The target was Group-specific protein: MQTKEMRLRRIQHLAYEIMDEMNLKKEPRQFDTLRLVIDNLSRAIGDLSDPLGDYSLDYIEEKVGNAHYLLFKSEKKIPFHS

The starting antibody Fv, with each chain numbered sequentially, was: VH: QVQLQESGPGLVKPSETLSLTCTVSGFSVNDGSLHWVRQAPGKGLEWLGVIWVSGITQYNTPFTSRLTISVDTSKNQFSLKLSSVTAADTAVYYCARTEGIIIAHWGQGTLVTVSS VL: EIVLTQSPDFQSVTPKEKVTITCRASQSIENYLHWYQQKPDQSPKLLIKHASTLESGIPSRFSGSGSGTDFTLTINSLEAEDAATYYCQQNFVTPYTFGQGTKLEIK

The two are predicted to dock like this:
Amino acid sequence: MQTKEMRLRRIQHLAYEIMDEMNLKKEPRQFDTLRLVIDNLSRAIGDLSDPLGDYSLDYIEEKVGNAHYLLFKSEKKIPFHS
Amino acid sequence: QVQLQESGPGLVKPSETLSLTCTVSGFSVNDGSLHWVRQAPGKGLEWLGVIWVSGITQYNTPFTSRLTISVDTSKNQFSLKLSSVTAADTAVYYCARTEGIIIAHWGQGTLVTVSS
Amino acid sequence: EIVLTQSPDFQSVTPKEKVTITCRASQSIENYLHWYQQKPDQSPKLLIKHASTLESGIPSRFSGSGSGTDFTLTINSLEAEDAATYYCQQNFVTPYTFGQGTKLEIK
Repeated sequence: MQTKEMRLRRIQHLAYEIMDEMNLKKEPRQFDTLRLVIDNLSRAIGDLSDPLGDYSLDYIEEKVGNAHYLLFKSEKKIPFHS
Repeated sequence: QVQLQESGPGLVKPSETLSLTCTVSGFSVNDGSLHWVRQAPGKGLEWLGVIWVSGITQYNTPFTSRLTISVDTSKNQFSLKLSSVTAADTAVYYCARTEGIIIAHWGQGTLVTVSS
Repeated sequence: EIVLTQSPDFQSVTPKEKVTITCRASQSIENYLHWYQQKPDQSPKLLIKHASTLESGIPSRFSGSGSGTDFTLTINSLEAEDAATYYCQQNFVTPYTFGQGTKLEIK
């Protein structure tokens, strides 16, 4: 059973890994990949920033997870599950 | 050839600050996140904390008030400071770096004994 | 924090036999579970990444399986050089945690 705290810690961890991946000295990423990463992270931030406090951890986890996958898919072989 | 090497005093008095430096060669301190792990004699591995490439630090819960991890990019080194030590802090201290997101490169370890 | 519980704590094994070590996480960590080998007076050495991916240079007699909460390290034909302590480790979330370790000895 995951608590809200644990879900938030997981989102934070993914964000820090994304941040470090973008700060590493690597060859440039494809623009389309970076566009999708920014789109997913912007959607997560948009949802989190609802003035009424109506955000979905499921949605935020999905979007941060999508951004993470786009950056790391070539470095690991993890089965994708729906 | 990637190498990490811990250095610092092998003996520290109780209540003082344990200070260690990890010197990195064959790669840059910016090539992955940098971790400290320790192992008390005859015991298991204990993760102490990380400094992310971005410079953000995170520490294991028991150490949040006593631990500082820092990096010196110009010297290709990173360090650990653990304040107010006791005999419970006696351990082999390892520095380590990730390959991708996984800790993969370890120093040889250095024993630090806390004793009067 | 995520607690990793290994079984057994200690096992004395005969060469060429199959050895199985388990690691159970206190919550799902997906496949963010890694295995390390530590021989006496040495630093840990990465064996298995992401539950099942063999690290480069590690003998094929080592394998890993599992996801979620239940993970297994298998040595299919034990060799004398495999006498060591084995740790599971998660990087699903900070603080990173290790299992308590499983010590293997050769009969």

Every structure and outcome here reflects how a predictive model saw the interface; none was measured in a laboratory.

The first variant changed VH tryptophan 52 to tyrosine and VH glutamine 58 to aspartate, both in CDR-H2. Trp52 had lain across target His13, Tyr16, Glu17 and Asp20, while Gln58 hydrogen-bonded to target Gln12 and rested on Tyr16. It ranked worse, so the starting design remained the template. Tyr52 kept only Tyr16 and Asp20, and Asp58 just grazed target Arg9 and Gln12. Both smaller side chains probably lacked reach, and a few new VL contacts did not compensate.

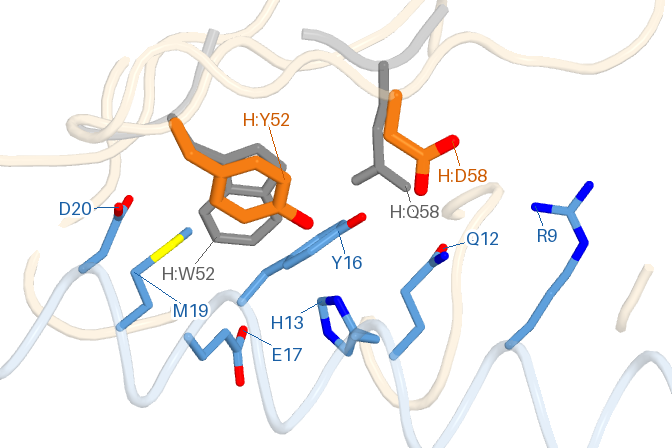
VH tryptophan 52 to tyrosine and glutamine 58 to aspartate, with old side chains in gray, new ones in orange and target residues, including Gln12, His13, Tyr16 and Asp20, in blue. The close-ups each come from a single predicted structure, whose polar contacts are dashed; the discussion ignores those that don't recur across predictions.

Next came VH serine 54 to threonine in CDR-H2, with VL tyrosine 32 to threonine in CDR-L1. Ser54 had touched target Met19 and made a backbone hydrogen bond with Asp20; Tyr32 lay against target Arg10 and hydrogen-bonded to it. The pair ranked better and became the template. Thr54 lost the Asp20 bond but contacted both Met19 and target Asn23, while Thr32 hardly reached Arg10. Elsewhere, VH Trp52 picked up Met19, VL Ile2 met target Met6, and VL Val93 met Arg10. This broader packing may have outweighed the lost hydrogen bonds, though neither mutation can be credited alone.

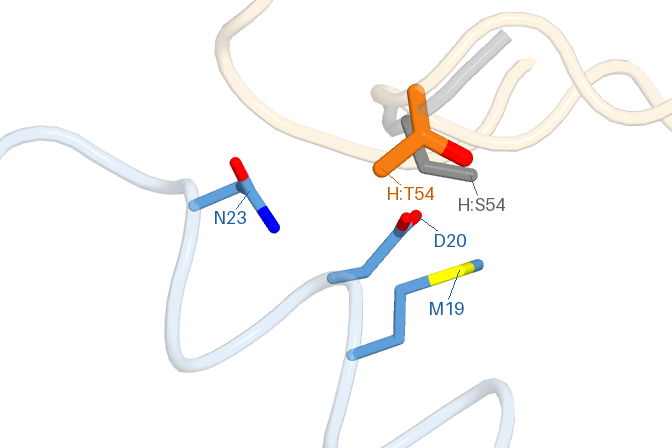
VH serine 54 to threonine, beside target Met19, Asp20 and Asn23.

VL glutamine 27 to phenylalanine altered a CDR-L1 residue that sat against target Gln2 and Met6. This mutation was expected to enhance affinity and was carried forward. Phe27 contacted only Met6 in this model, so the benefit plausibly came from the kind of contact: an aromatic ring suits a methionine side chain better than a polar amide does.

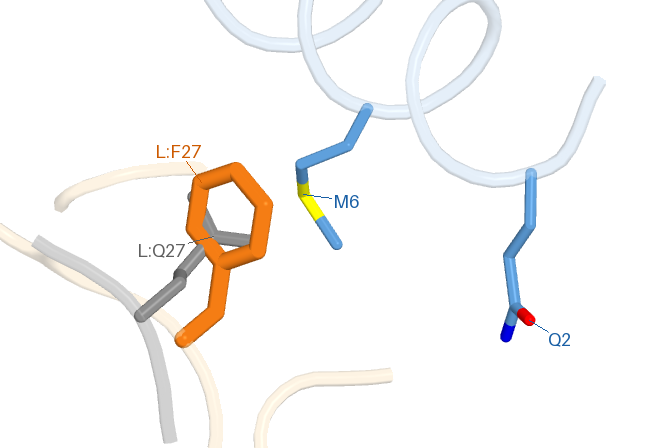
VL glutamine 27 to phenylalanine, beside target Gln2 and Met6.

VH threonine 54 to asparagine was then combined with VL threonine 32 to tyrosine. Thr54 had rested on target Met19 and Asn23, and Thr32 only skimmed target Arg10. The variant ranked far worse than the template. Tyr32 recovered its hydrogen bond and packing with Arg10, while Asn54 kept Met19 but lost Asn23. The compact, branched threonine seemed preferable at one or both sites, although the two effects could not be separated.

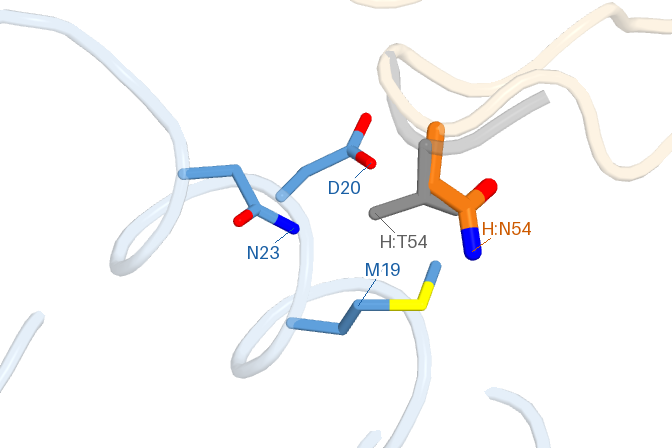
VH threonine 54 to asparagine, with target Met19, Asp20 and Asn23.

Another variant changed VH valine 53 to threonine in CDR-H2 and VL tyrosine 96 to asparagine in CDR-L3. Val53 had contacted target Asp20 and Leu24, with a backbone hydrogen bond to the former, and Tyr96 leaned on target His13. Together they were expected to reduce affinity, and neither was kept. Thr53 added hydrogen bonds to target Asp20 and Asn23, and VL Thr94 gained one to His13, but Asn96 scarcely reached His13 and VH Thr54 lost Asn23. New hydrogen bonds must pay for displacing water, and these perhaps could not replace a ring against the histidine.

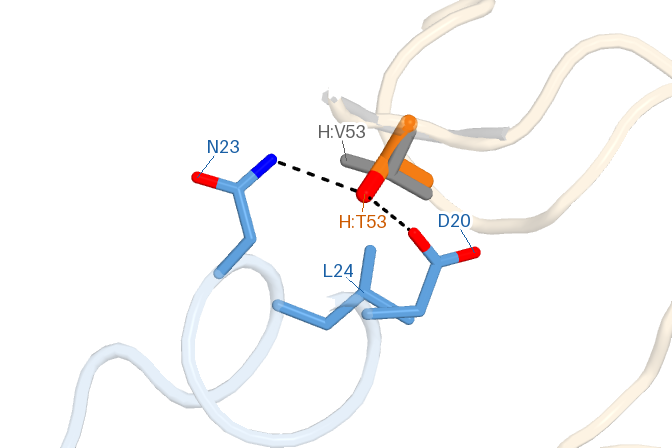
VH valine 53 to threonine, near target Asp20, Asn23 and Leu24.

VH leucine 34 to lysine in CDR-H1 came with VH isoleucine 101 to arginine in CDR-H3. Leu34 had no consistent contact with the target, whereas Ile101 lay against target Glu17 and Phe72. This variant ranked better, and both mutations entered the template. Arg101 preserved that packing and added salt bridges to target Glu17 and Glu75. VH Thr54 regained the backbone bond to target Asp20, and target His13 gained hydrogen bonds with VL Phe92 and Tyr96. Arginine, with its long aliphatic stem and positive tip, was the likelier contributor in this acidic patch, since Lys34 stayed out of contact, but the two were never tested apart.

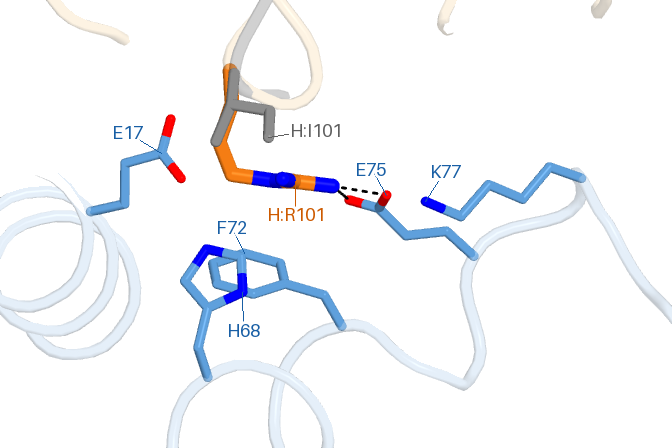
VH isoleucine 101 to arginine, among target Glu17, His68, Phe72, Glu75 and Lys77.

In CDR-L3, VL valine 93 to glycine was paired with VL threonine 94 to asparagine. Val93 had nestled among target Met6, Arg9 and Arg10, while Thr94 brushed target Arg9 and His13. The result ranked far worse and was dropped. The antibody could no longer be placed reliably, leaving no new contacts to read. Glycine would remove the valine's packing and loosen the loop, though Asn94 may have shared the blame.

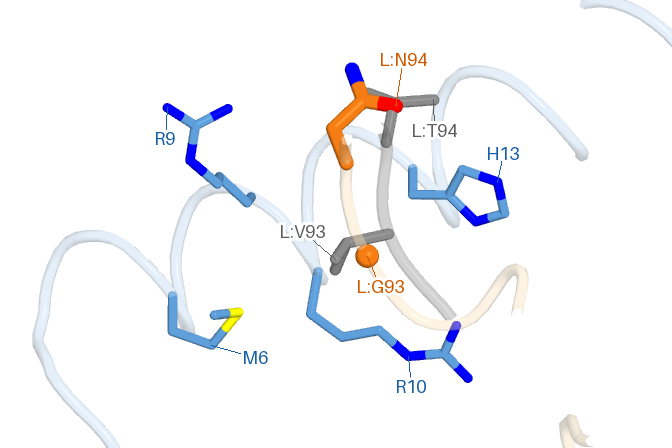
VL valine 93 to glycine and threonine 94 to asparagine, overlaid on the template's pose near target Met6, Arg9, Arg10 and His13.

The next mutations were VL phenylalanine 27 to tryptophan and, in CDR-L3, VL proline 95 to glutamate. Phe27 by now covered target Met1, Gln2 and Met6, and Pro95 made only glancing contact with target Arg9. The ranking was about the same, so the template stood. Trp27 lay on target Thr3 and Met6, and Glu95 remained marginal to Arg9. Target His13 lost its contact with VH Trp52 and its hydrogen bonds with VL Phe92 and Tyr96, but bonded to VL Thr94. Either aromatic side chain apparently could cover Met6, unless the two mutations offset each other.

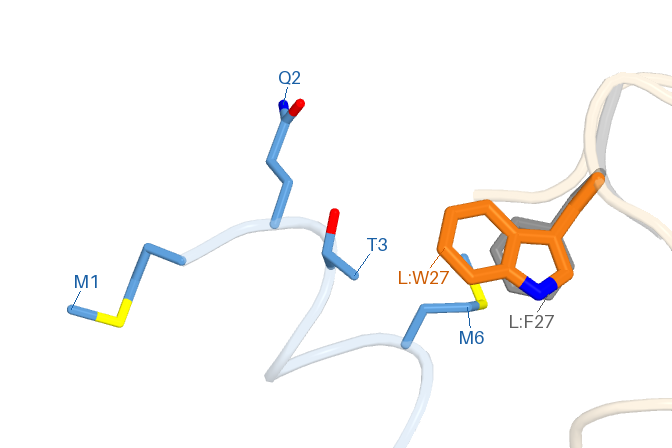
VL phenylalanine 27 to tryptophan, beside target Met1, Gln2, Thr3 and Met6.

VH asparagine 30 to threonine in CDR-H1 accompanied VL phenylalanine 92 to leucine in CDR-L3. Asn30 had just skirted target Leu24; Phe92 lay along target Arg10 and made backbone hydrogen bonds with Arg10 and His13. These changes were expected to reduce affinity and were set aside. Thr30 stayed peripheral, and Leu92 kept only the His13 bond. Backbone bonds from VH Thr54 to target Asp20 and from VL Asn91 to His13 also disappeared. Leucine probably made a poorer partner for arginine than a flat ring did.

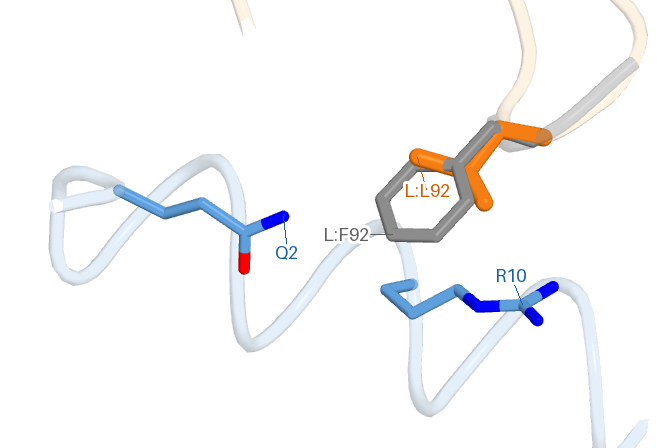
VL phenylalanine 92 to leucine, with target Gln2 and Arg10.

VH tryptophan 52 to lysine was tried with VL threonine 32 to histidine. Trp52 had spanned target His13, Tyr16, Glu17, Met19 and Asp20, while Thr32 sat at the fringe of target Arg10. This combination ranked far worse and was discarded. No dependable binding arrangement emerged. As with the earlier tyrosine, losing the broad indole surface was the likely problem, although both replacements came with a second mutation.

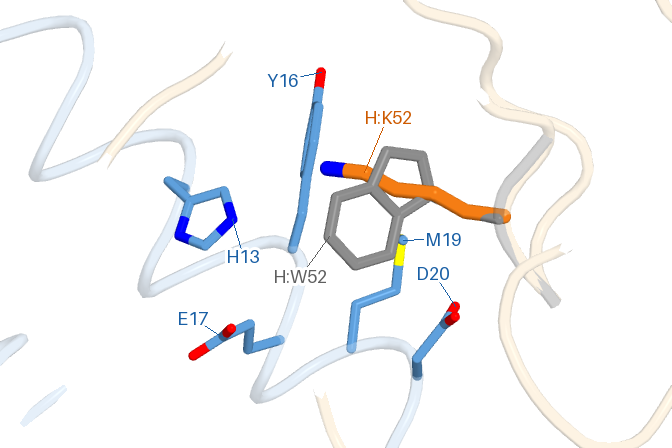
VH tryptophan 52 to lysine, overlaid on the template's pose against target His13, Tyr16, Glu17, Met19 and Asp20.

A further variant changed VL histidine 50 to tryptophan in CDR-L2 and VL phenylalanine 92 to aspartate. His50 had made no lasting target contact, and Phe92 engaged target Arg10 and His13. It was expected to reduce affinity sharply, leaving the template unchanged. Asp92 formed a salt bridge with Arg10 but lost the backbone bond to it, and Trp50 merely grazed target Glu75 and Lys76. The antibody shifted, costing VL Asn91 its bond to His13 and VL Val93 its contact with target Met6. Either the added bulk or the missing ring may have moved it, and the new charge pair did not make up the difference.

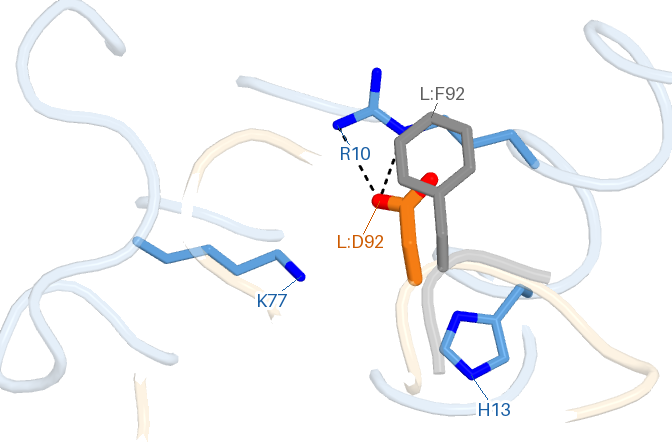
VL phenylalanine 92 to aspartate, near target Arg10, His13 and Lys77.

VH glutamine 58 to histidine was coupled with VL valine 93 to isoleucine. Gln58 had bonded to target Gln12 and touched Tyr16, and Val93 contacted target Met6, Arg9 and Arg10. The pair ranked far worse and was not retained. His58 lost the Gln12 bond and Ile93 lost Met6. In addition, VH Trp52 let go of target Met19, and VL Phe92 and Tyr96 lost their hydrogen bonds to target His13. Such widespread losses suggested a close fit at one or both positions.

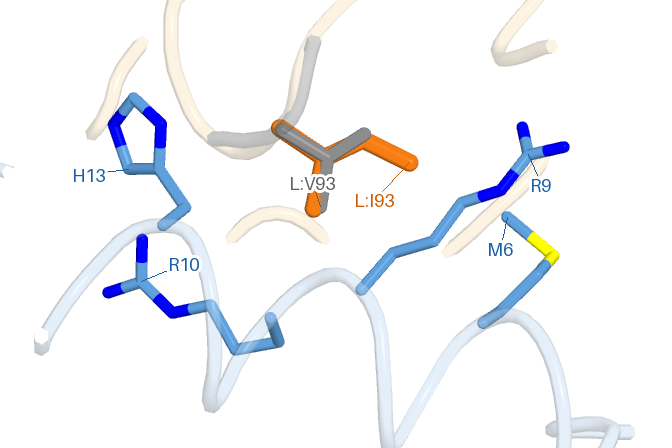
VL valine 93 to isoleucine, among target Met6, Arg9, Arg10 and His13.

VL proline 95 to serine changed a residue that only brushed target Arg9. A large reduction in affinity was expected, and the proline stayed. The variant gave no trustworthy complex, which so slight a contact could not explain. Proline may have shaped CDR-L3, but glutamate had been tolerated here alongside VL Trp27, so the need for proline was not absolute.

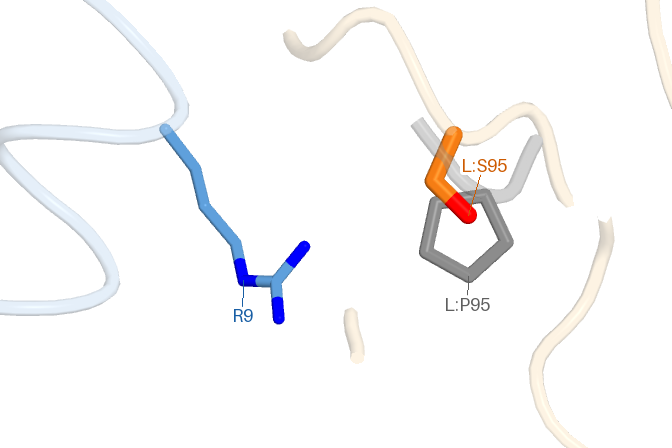
VL proline 95 to serine, overlaid on the template's pose beside target Arg9.

VL phenylalanine 92 to tyrosine added a hydroxyl to the ring lying on target Arg10. Expected affinity was essentially unchanged, and the template kept phenylalanine. Tyr92 reproduced the packing and the backbone bonds to target Arg10 and His13. Taken with the leucine and aspartate variants, this pointed to the ring as the useful feature.

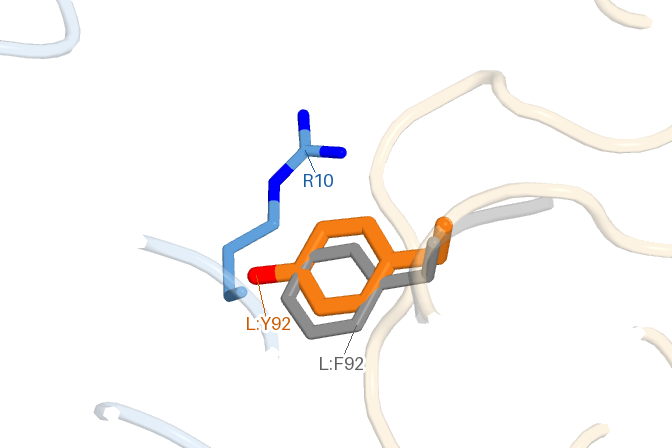
VL phenylalanine 92 to tyrosine, against target Arg10.

VL phenylalanine 27 to glutamine restored the starting residue where the ring had covered target Met1, Gln2 and Met6. The reversion ranked far worse and was rejected. The model could not settle on a position for the antibody. That supported the value of an aromatic residue here, though the contacts did not explain the size of the loss, since earlier designs had docked with Gln27.

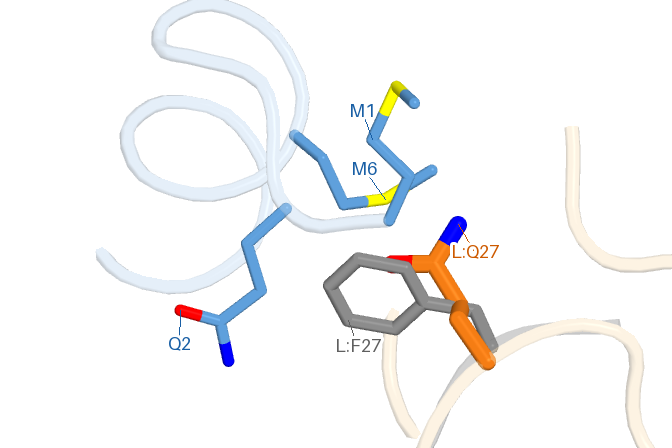
VL phenylalanine 27 to glutamine, overlaid on the template's pose near target Met1, Gln2 and Met6.

The best design carried VH leucine 34 to lysine, serine 54 to threonine and isoleucine 101 to arginine, with VL glutamine 27 to phenylalanine and tyrosine 32 to threonine. It ranked far better than the start, and its interface was predicted with confidence.

Its sequence was: VH: QVQLQESGPGLVKPSETLSLTCTVSGFSVNDGSKHWVRQAPGKGLEWLGVIWVTGITQYNTPFTSRLTISVDTSKNQFSLKLSSVTAADTAVYYCARTEGRIIAHWGQGTLVTVSS VL: EIVLTQSPDFQSVTPKEKVTITCRASFSIENTLHWYQQKPDQSPKLLIKHASTLESGIPSRFSGSGSGTDFTLTINSLEAEDAATYYCQQNFVTPYTFGQGTKLEIK

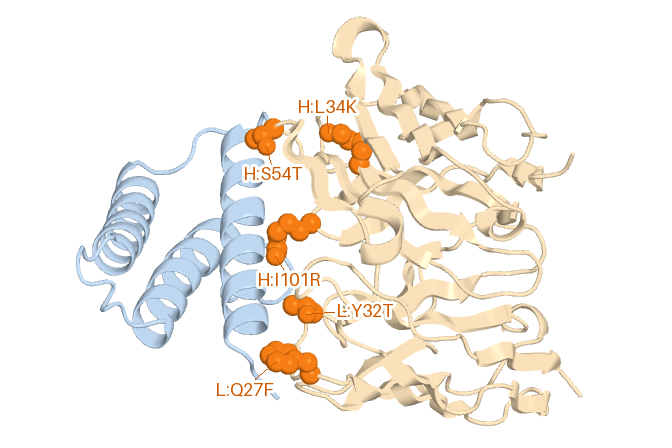
The whole final complex, with the target in pale blue, the binder in pale orange and side chains that differ from the start as orange spheres.

Against this largely helical site, the predictions favored broad packing with a few well-placed polar groups. In VH, that meant tryptophan at 52 across target His13 to Asp20, small branched residues at 53 and 54 near Asp20, and glutamine at 58 reaching Gln12, with the unvaried Ile56 on Tyr16 and Met19. A long, positive side chain at VH 101 suited target Glu17, Phe72 and Glu75. In VL, they favored aromatic rings at 27, 92 and 96, against target Met6, Arg10 and His13 respectively, together with valine at 93 and threonine at 32; the unvaried Glu30 and Asn91 held target Arg10 and His13. They argued against shrinking or removing those rings, resizing VL Val93 or putting serine at VL 95, although much of that evidence came from paired mutations. Above all, they did not reward an extra hydrogen bond or salt bridge that came at the expense of existing packing.